The target was a BetI-type transcriptional repressor C-terminal domain-containing protein from Streptomyces purpureus: MLEQPPPRAILRACLGGMLPLDDKSRIGHRVSAAYFARAVHDEELRTEAREGIPKLAAFFANLLRQAQDRGEIAADRDPDTEAMLLISLADGLTAYTLLDVQTPERAEELLDQHLGRLFTPADDSPERP

The starting binder was this nanobody, numbered sequentially along its chain: QVQLVESGGGLVQAGGSLRLSCAASRRDYSIFYMAWFRQAPGKEREFVAKINVFSGRPTYGDSVKGRFTISRDNAEYLVYLQMDSLKPEDTAVYYCAASLFYFGFYGPEFFDYWGQGTQVTVSS

Co-folded model of the target and the binder:
């Protein structure tokens, strides 16, 4: 029987690919950011985002549901909400990395810190101060 | 580090069919789309089809819609292009490509990995 990676590992690989972590991906992300800015003002360009982003969110939500079913995420988390928040986080991390507000290494740290908080089992989670 | 290798090209008569395959050297969960592009002599590289590697949803260029089918075999890390009702204007070098961008854009500048290409020739 072949082993599958855990839902968290798959999710981390996907989110990491969304960040501009090396010189090649940085160039591509700059082009993508320019199209994003244009799409805000152009309905035809906006169509790709309206079709693509919900599909990615659904894929992430499915991974989060699997993790929740395995007891890795608290049962009161909403996978659909958390999926959209993760995409939003990755977009924000990308923007501030492209603007040199933060390093690629710091963007990875922030992503991993957030995933660590999200992947906290139910009822044993420490209370936040 | 992902290497893409195309196969299945060749000579076929108009109206015939071919199936192209693209093998990835390893699983890379950072890849969001796999695609086929083609380039005829003296022309720019043209988008043919793409597939979302997570949902399996395909998208096709207008000139091939209804005749070509893109599909994926997750267990083998393979992407296929089934080409039916081939025309002489389908003659081109066909390239497999992979994208790390989750937006699903179809311009060649959004694809990070490329295969070497495989020749498809459709005789009249």
């Amino acid at each position: 029987m072949l082993e599958q990676p855990p839902p968290r590992a798959i999710l981390r690989a996907c989110l990491g690919g969304m960040l501009p972590l090396d010189d090649k991906s940085r160039i591509g992300h700059r082009v993508s950011a320019a199209y994003f800015a244009r799409a805000v003002h152009d309905e035809e360009l906006r169509t790709e985002a309206r079709e693509g982003i919900p599909k990615l969110a659904a894929f992430f939500a499915n991974l989060l549901r699997q993790a929740q079913d395995r007891g890795e995420i608290a049962a009161d988390r909403d996978p659909d909400t958390e999926a959209m928040l993760l995409i939003s986080l990755a977009d924000g991390l990308t923007a501030y990395t492209l603007l040199d507000v933060q390093t690629p290494e710091r963007a990875e740290e922030l992503l991993d810190q957030h995933l660590g908080r999200l992947f906290t089992p139910a009822d044993d989670s420490p209370e936040r101060p | 580090q992902v290497q893409l290798v195309e196969s299945g090209g060749g000579l076929v008569q108009a109206g015939g069919s071919l199936r192209l395959s693209c093998a990835a050297s390893r699983r890379d969960y950072s890849i969001f789309y796999m695609a086929w592009f083609r380039q005829a002599p003296g022309k720019e590289r043209e988008f043919v089809a793409k597939i979302n590697v997570f949902s399996g949803r395909p998208t096709y260029g207008d000139s091939v819609k209804g005749r070509f089918t893109i599909s994926r075999d997750n267990a083998e890390y393979l992407v296929y292009l089934q080409m039916d009702s081939l025309k002489p204007e389908d003659t081109a070098v066909y390239y497999c490509a992979a994208s790390l961008f989750y937006f699903g854009f179809y311009g060649p500048e959004f694809f990070d990995y490329w295969g070497q290409g495989t020749q498809v020739t459709v005789s009249s």

Every structure and binding effect here was computed rather than measured, so take each as a prediction, however plausible.

The first trial was Phe54Pro, in the binder's CDR2 loop, where the phenylalanine rested against the target's Cys14 and Phe59. Benchmarked against the parent, meaning the best design so far, the variant ranked lower for predicted binding. It could not be placed reliably on the target. Proline removes the aromatic ring and constrains the backbone, and either change may have hurt.

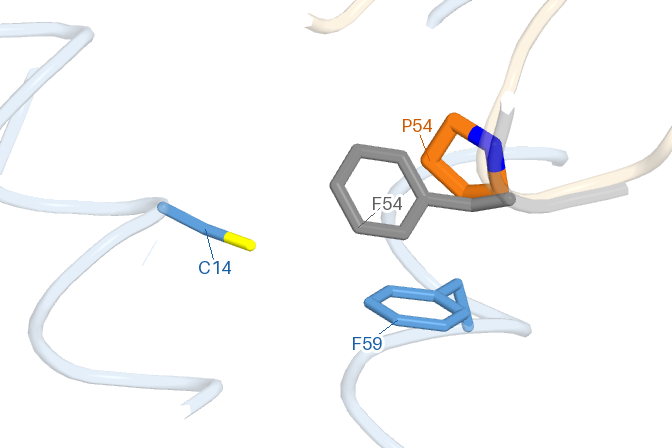
Phe54Pro is laid onto the parent's pose, with the old side chain gray, the new one orange, and the target's Cys14 and Phe59 blue. Throughout, dashed lines are the polar contacts of just the one model drawn; a bond that most other predictions lack is treated as absent in the text.

Next came Tyr102Asn, in CDR3. This tyrosine lay against the target's Met18, Ile53 and Leu56 and hydrogen-bonded to its Asp91. With the mutation, the complex was predicted to form about as readily as before. Yet the asparagine only grazed target Ser32, and binder Phe101 lost its packing on target Gly28 and His29. The contacts did not explain this tolerance, and the mutation was not kept.

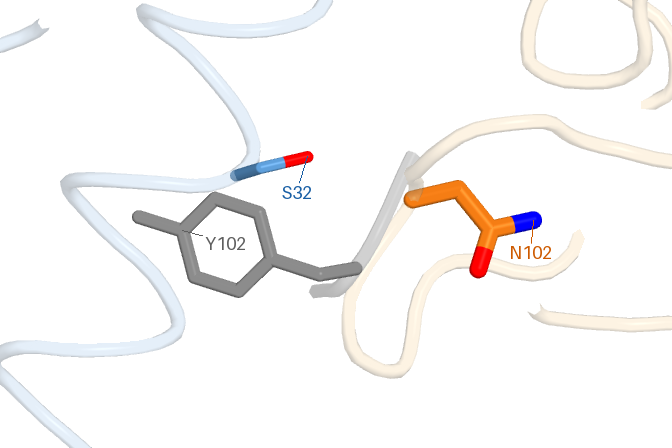
Tyr102Asn is shown near target Ser32, with the parent laid onto the new pose.

Phe32Tyr/Phe54Tyr/Tyr102Asp changed both of those positions along with Phe32 in CDR1, which touched the target's Cys14, Met18 and Leu56. As a result, predicted affinity decreased, and no dependable pose emerged. Each mutation added polarity against a largely hydrophobic surface, a plausible cost, though none could be blamed individually.

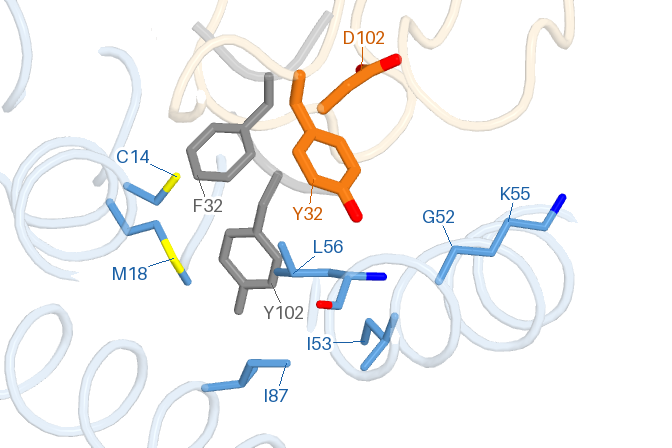
Phe32Tyr and Tyr102Asp appear among target residues including Cys14, Met18, Ile53 and Leu56.

Tyr102Ser put a small alcohol in place of the ring that reached past target Met18, Ile53 and Leu56 to Asp91. In the calculations, it appeared to compromise binding, and the pose was uncertain. Serine is probably too short to carry its hydroxyl that far, but since asparagine had been tolerated, lost reach could not be the whole explanation.

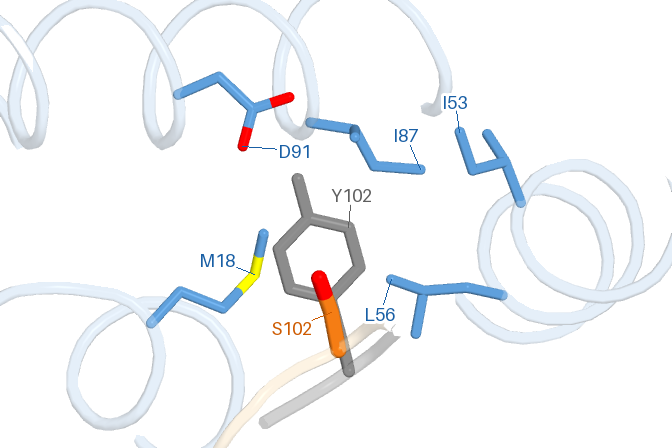
Tyr102Ser is drawn with the target's Met18, Ile53, Leu56, Ile87 and Asp91.

Then came Tyr29Ala/Ser30Asn/Phe101Tyr. In CDR1, Tyr29 leaned on the target's Pro5 and Ile10, while Ser30 brushed its Ala13 and Gly17. In CDR3, Phe101 covered target Gly28 and His29. The computed effect was unfavorable for binding, with no trustworthy pose to inspect. Removing the ring at binder position 29 was one possible cause, but the three mutations were not separated.

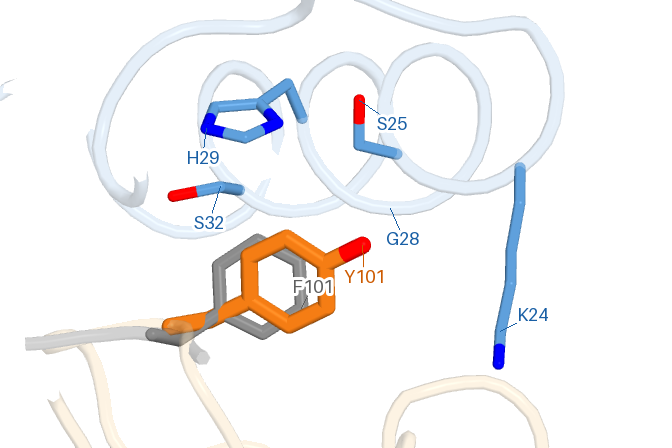
Phe101Tyr is shown beside the target's Lys24, Ser25, Gly28, His29 and Ser32.

Tyr102Phe removed just the hydroxyl that bonded to target Asp91. Per the model, binding moved neither up nor down to any real degree, so the starting design remained the parent. The hydroxyl seemed dispensable, although without a reliable pose we cannot say that the ring stayed in place.

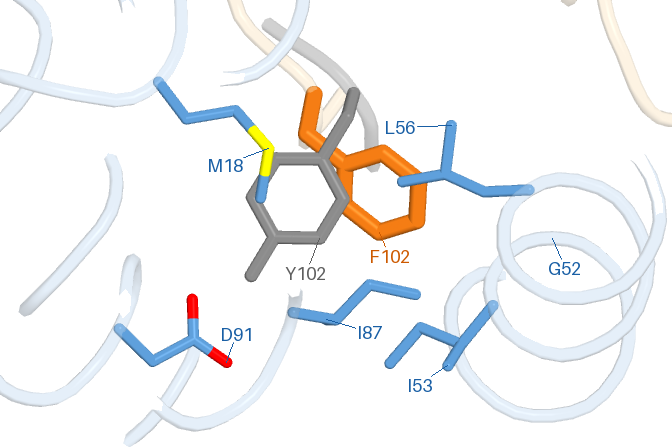
Tyr102Phe appears with the target's Met18, Gly52, Ile53, Leu56, Ile87 and Asp91.

Farther along CDR3, Phe105Gly took away a side chain that lay against the target's Ser32 and Tyr35. Set against the parent, the variant ranked higher for predicted binding and became the new parent. The glycine scarcely reached target Tyr35, but its neighbors gained. Binder Tyr102 now packed against target Asp91, the backbone of binder Phe103 hydrogen-bonded to target Ser32, and binder Glu109 met target Val31. Less bulk, or glycine's backbone freedom, may have let the loop settle against this helix.

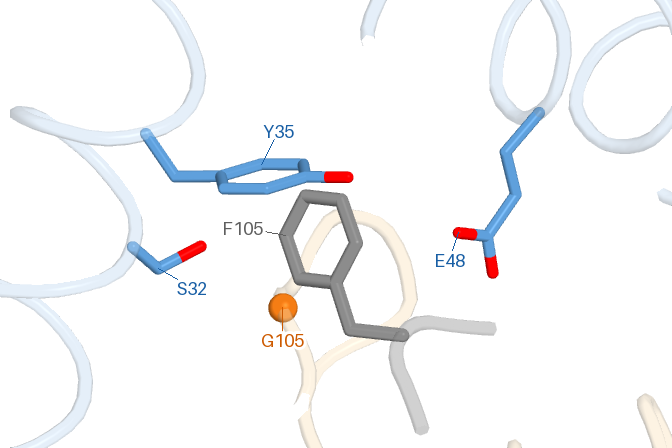
Phe105Gly is drawn beside the target's Ser32, Tyr35 and Glu48.

On that background came Phe32Leu/Phe101Ile/Tyr106Arg. Binder Phe32 contacted target Met18 and Leu56, binder Phe101 covered target Gly28 and His29, and Tyr106 in CDR3 skimmed target Tyr35 and Glu48. After these mutations, predicted affinity roughly held, and the parent stayed. The leucine just reached target Leu56, the isoleucine kept target Gly28, and the arginine found no stable partner. Smaller hydrophobic side chains may have sufficed at the first two sites, at least in this combination.

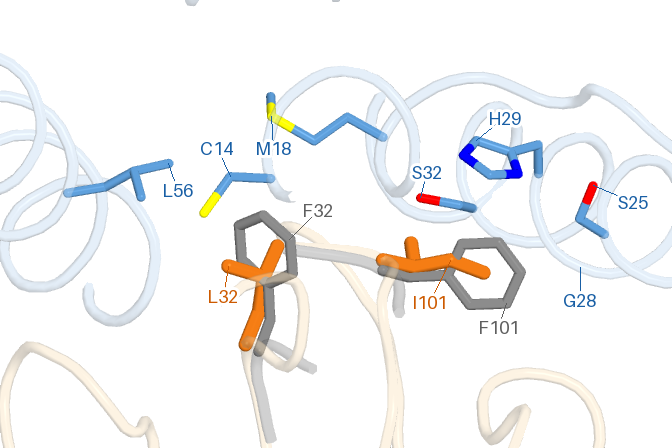
Phe101Ile and Phe32Leu are shown with target residues including Met18, Gly28, His29 and Leu56.

Tyr33Met replaced a CDR1 tyrosine that both pressed against target Glu48 and hydrogen-bonded to it. As modelled, it appeared neutral for binding and was not carried forward. Methionine made only slight contact with that glutamate, and the bond from binder Phe103's backbone to target Ser32 also disappeared. Apparently neither hydrogen bond was essential here.

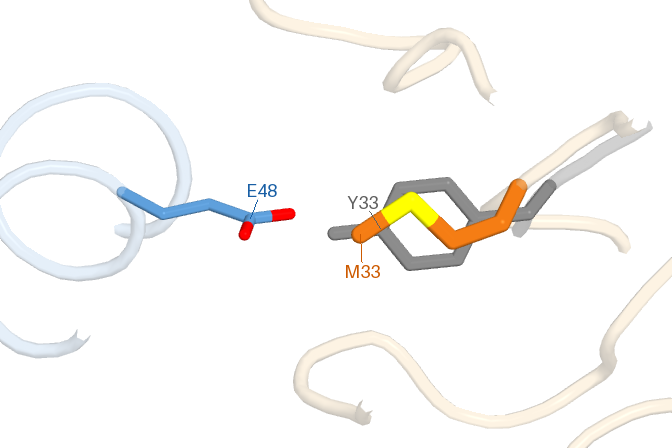
Tyr33Met appears next to the target's Glu48.

Tyr102Phe was then tried on the Gly105 parent, where the tyrosine touched target Met18, Ile53 and Asp91 and hydrogen-bonded to the aspartate. The predicted effect on binding was neutral, and tyrosine stayed. The new ring lay against target Ala49, Gly52 and Ile53. Binder Phe101 gained target Ser32, while binder Phe103 lost target Tyr35 and binder Glu109 lost target Val31. Alternative packing may have made up for the missing hydrogen bond.

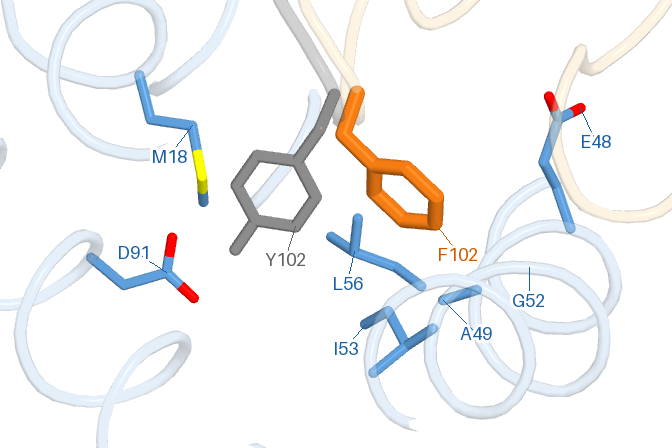
Tyr102Phe is shown among target residues including Met18, Ala49, Gly52, Ile53 and Asp91.

Back in CDR2, Phe54Asn exchanged a ring that now rested on the target's Leu56 and Phe59. Its computed effect was unfavorable for binding, and the variant had no well-defined placement. A small polar amide is a poor match for such greasy neighbors. Taken with the proline result, this suggested that the site favored a large hydrophobic side chain.

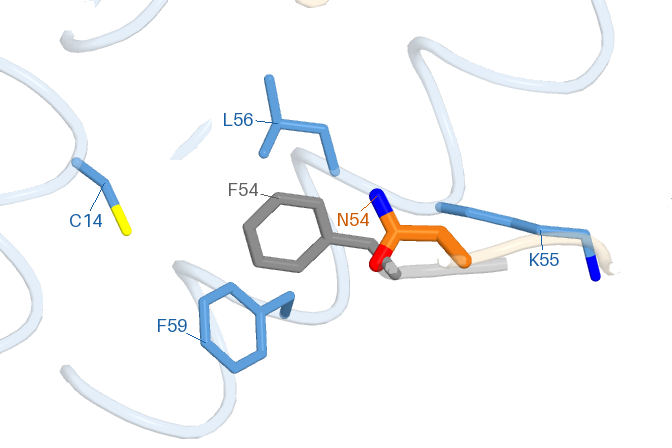
Phe54Asn is drawn with the target's Cys14, Lys55, Leu56 and Phe59.

Tyr33Asp/Tyr102Leu/Phe110Leu altered the tyrosines bonded to target Glu48 and Asp91, together with a CDR3 phenylalanine lying on target Val31, Ser32 and Tyr35. Relative to the parent, modelled binding moved sharply downward, and no pose could be trusted. The new aspartate may have repelled target Glu48, and the leucines may have fitted less well than the rings, but the trial could not distinguish these possibilities.

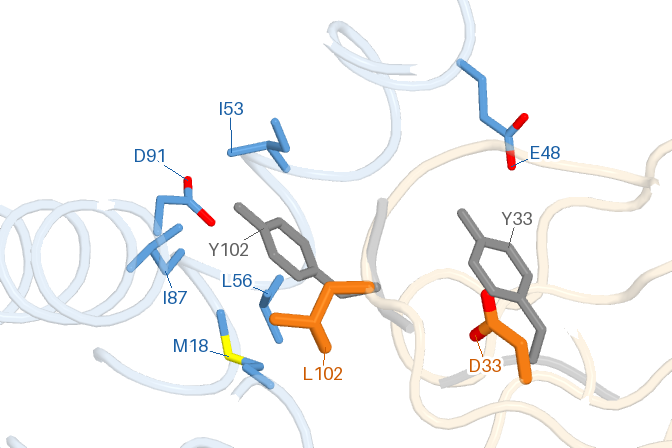
Tyr102Leu and Tyr33Asp are laid onto the parent's pose, near target residues including Met18, Glu48, Ile53 and Asp91.

Tyr29Leu changed only the CDR1 residue that leaned on the target's Pro5 and Ile10. Compared with the parent, it ranked lower for predicted binding, with its position on the target unresolved. Hydrophobic character alone seemed insufficient. Flat aromatic rings often stack well on proline, which could also fit the earlier result involving alanine here.

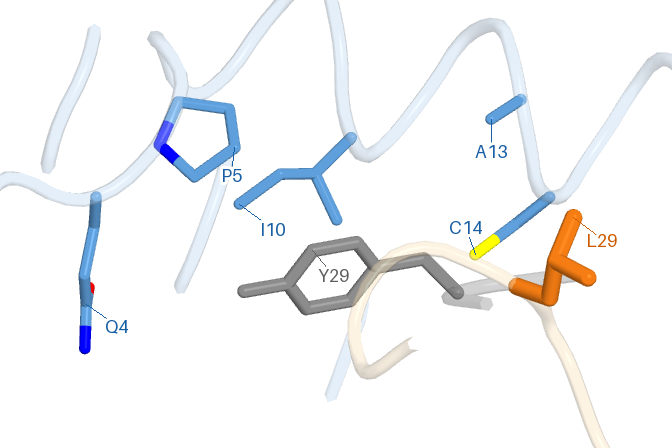
Tyr29Leu appears with the target's Gln4, Pro5, Ile10, Ala13 and Cys14.

Now consider Arg57Tyr/Phe101Arg/Gly105His. Arg57 in CDR2 made a salt bridge with target Glu51, binder Phe101 covered target Gly28 and His29, and binder Gly105 hardly met target Tyr35. With these mutations, the complex was expected to form more readily, and this design became the parent.

The new tyrosine gave up the salt bridge but spread across target Thr47, Glu48 and Glu51. The new arginine preserved the packing on target Gly28 and His29 and added a hydrogen bond to that glycine's backbone, as a long side chain with a polar tip can. The histidine lay on target Val31 and Tyr35, while binder Phe110 lost target Val31 and Ser32. No single mutation could take the credit.

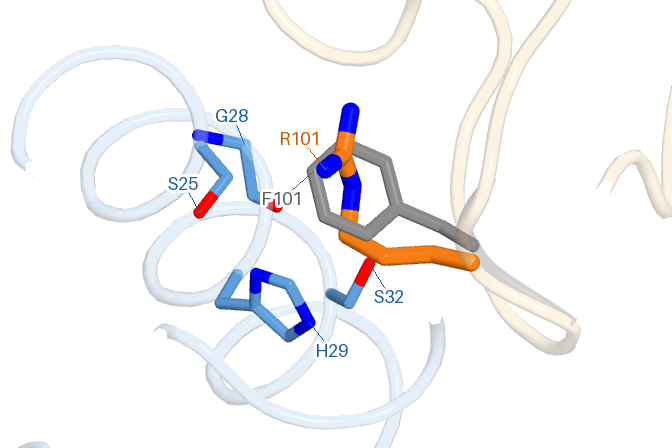
Phe101Arg is shown beside the target's Ser25, Gly28, His29 and Ser32.

His105Gly reversed one of those mutations, removing the ring that lay on target Val31 and Tyr35. As a result, predicted affinity increased greatly, giving a new parent. Glycine only brushed those residues, but binder Phe103 gained packing on target Glu48 and binder Tyr106 on target Tyr35, although binder Tyr102 lost target Ile87. Again, a ring at position 105 seemed to hinder the surrounding loop despite making contacts of its own. The previous gain therefore probably came from Arg57Tyr, Phe101Arg or both, in spite of the histidine.

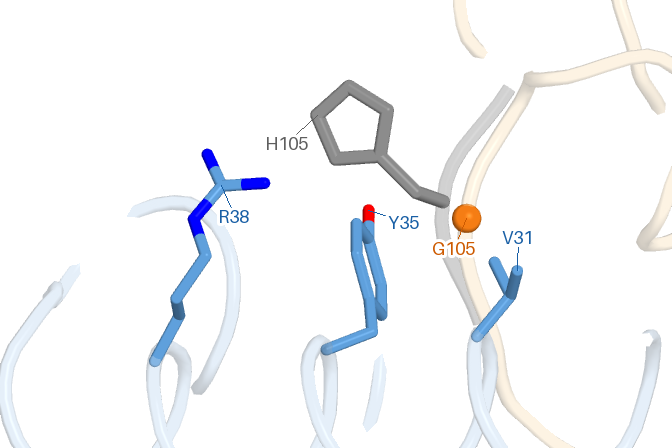
His105Gly is drawn with the target's Val31, Tyr35 and Arg38.

Tyr106Val shortened the neighboring binder residue, which now rested on target Tyr35. In the calculations, this appeared neutral for binding, and the parent was retained. Valine made no lasting contact with the target, so the packing between the two tyrosines probably contributed little.

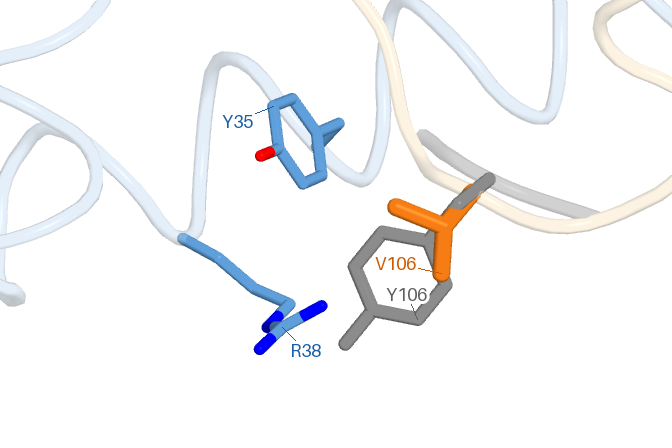
Tyr106Val appears beside the target's Tyr35 and Arg38.

Tyr102Leu, this time alone, replaced the ring that touched target Met18, Ile53, Leu56 and Asp91 and hydrogen-bonded to the aspartate. The predicted effect was strongly unfavorable for binding. Leucine kept only target Met18 and Leu56. Binder Glu109 picked up target Val31, but binder Phe103 came away from target Tyr35, Ala39 and Glu48. Since phenylalanine and asparagine had been tolerated in earlier parents, the lost hydrogen bond seemed an incomplete explanation. Leucine may also have unsettled the adjoining part of the loop.

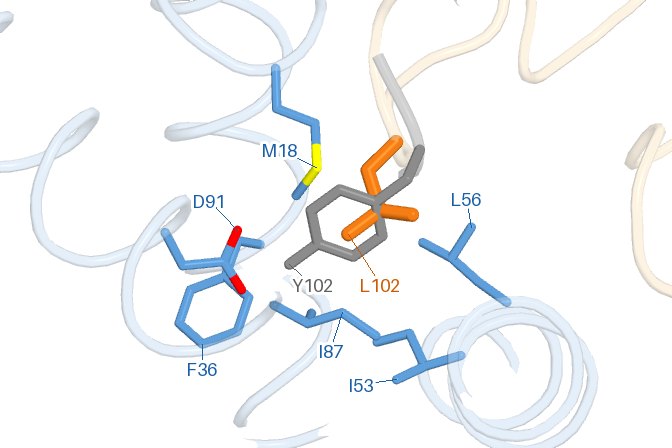
Tyr102Leu is shown with the target's Met18, Phe36, Ile53, Leu56, Ile87 and Asp91.

The best design overall thus carried Arg57Tyr/Phe101Arg/Phe105Gly. It ranked far above the start for predicted binding, and its interface was modelled with confidence.

This was its sequence: QVQLVESGGGLVQAGGSLRLSCAASRRDYSIFYMAWFRQAPGKEREFVAKINVFSGYPTYGDSVKGRFTISRDNAEYLVYLQMDSLKPEDTAVYYCAASLRYFGGYGPEFFDYWGQGTQVTVSS

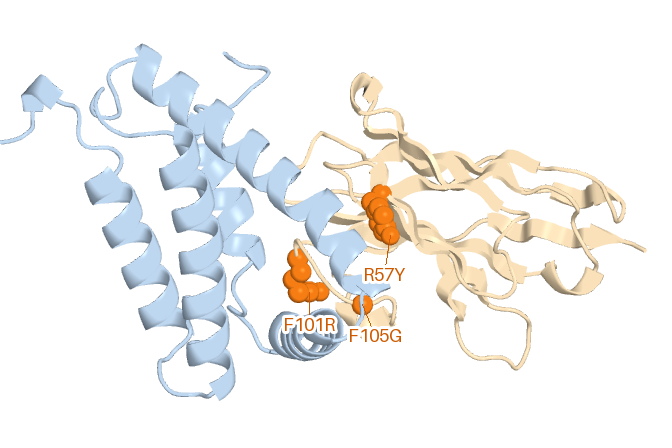
The whole final complex is shown with the target pale blue, the binder pale orange, and the side chains that differ from the start as orange spheres.

So what did this target want from a binder? The predictions favored aromatic side chains over its hydrophobic surface, with binder Tyr29 on target Pro5 and Ile10, and binder Phe54 on target Lys55, Leu56 and Phe59. Binder Tyr102 spanned target Met18, Ile53 and Leu56 to reach Asp91, and phenylalanine was its best-supported substitute. Binder Phe32 added hydrophobic packing nearby. Binder Phe103, lying around target Phe36, and binder Lys50, salt-bridged to target Glu48, also looked central, though neither was ever mutated.

The predictions also favored glycine at binder position 105 and, as a pair, tyrosine at 57 along target Thr47, Glu48 and Glu51 with arginine at 101 reaching the backbone of target Gly28. They left room for change at binder positions 33 and 106, where methionine and valine, respectively, were tolerated. They argued against leucine at 29, proline or asparagine at 54, serine and especially leucine at 102, and a phenylalanine or histidine at 105, however well its ring seemed to pack.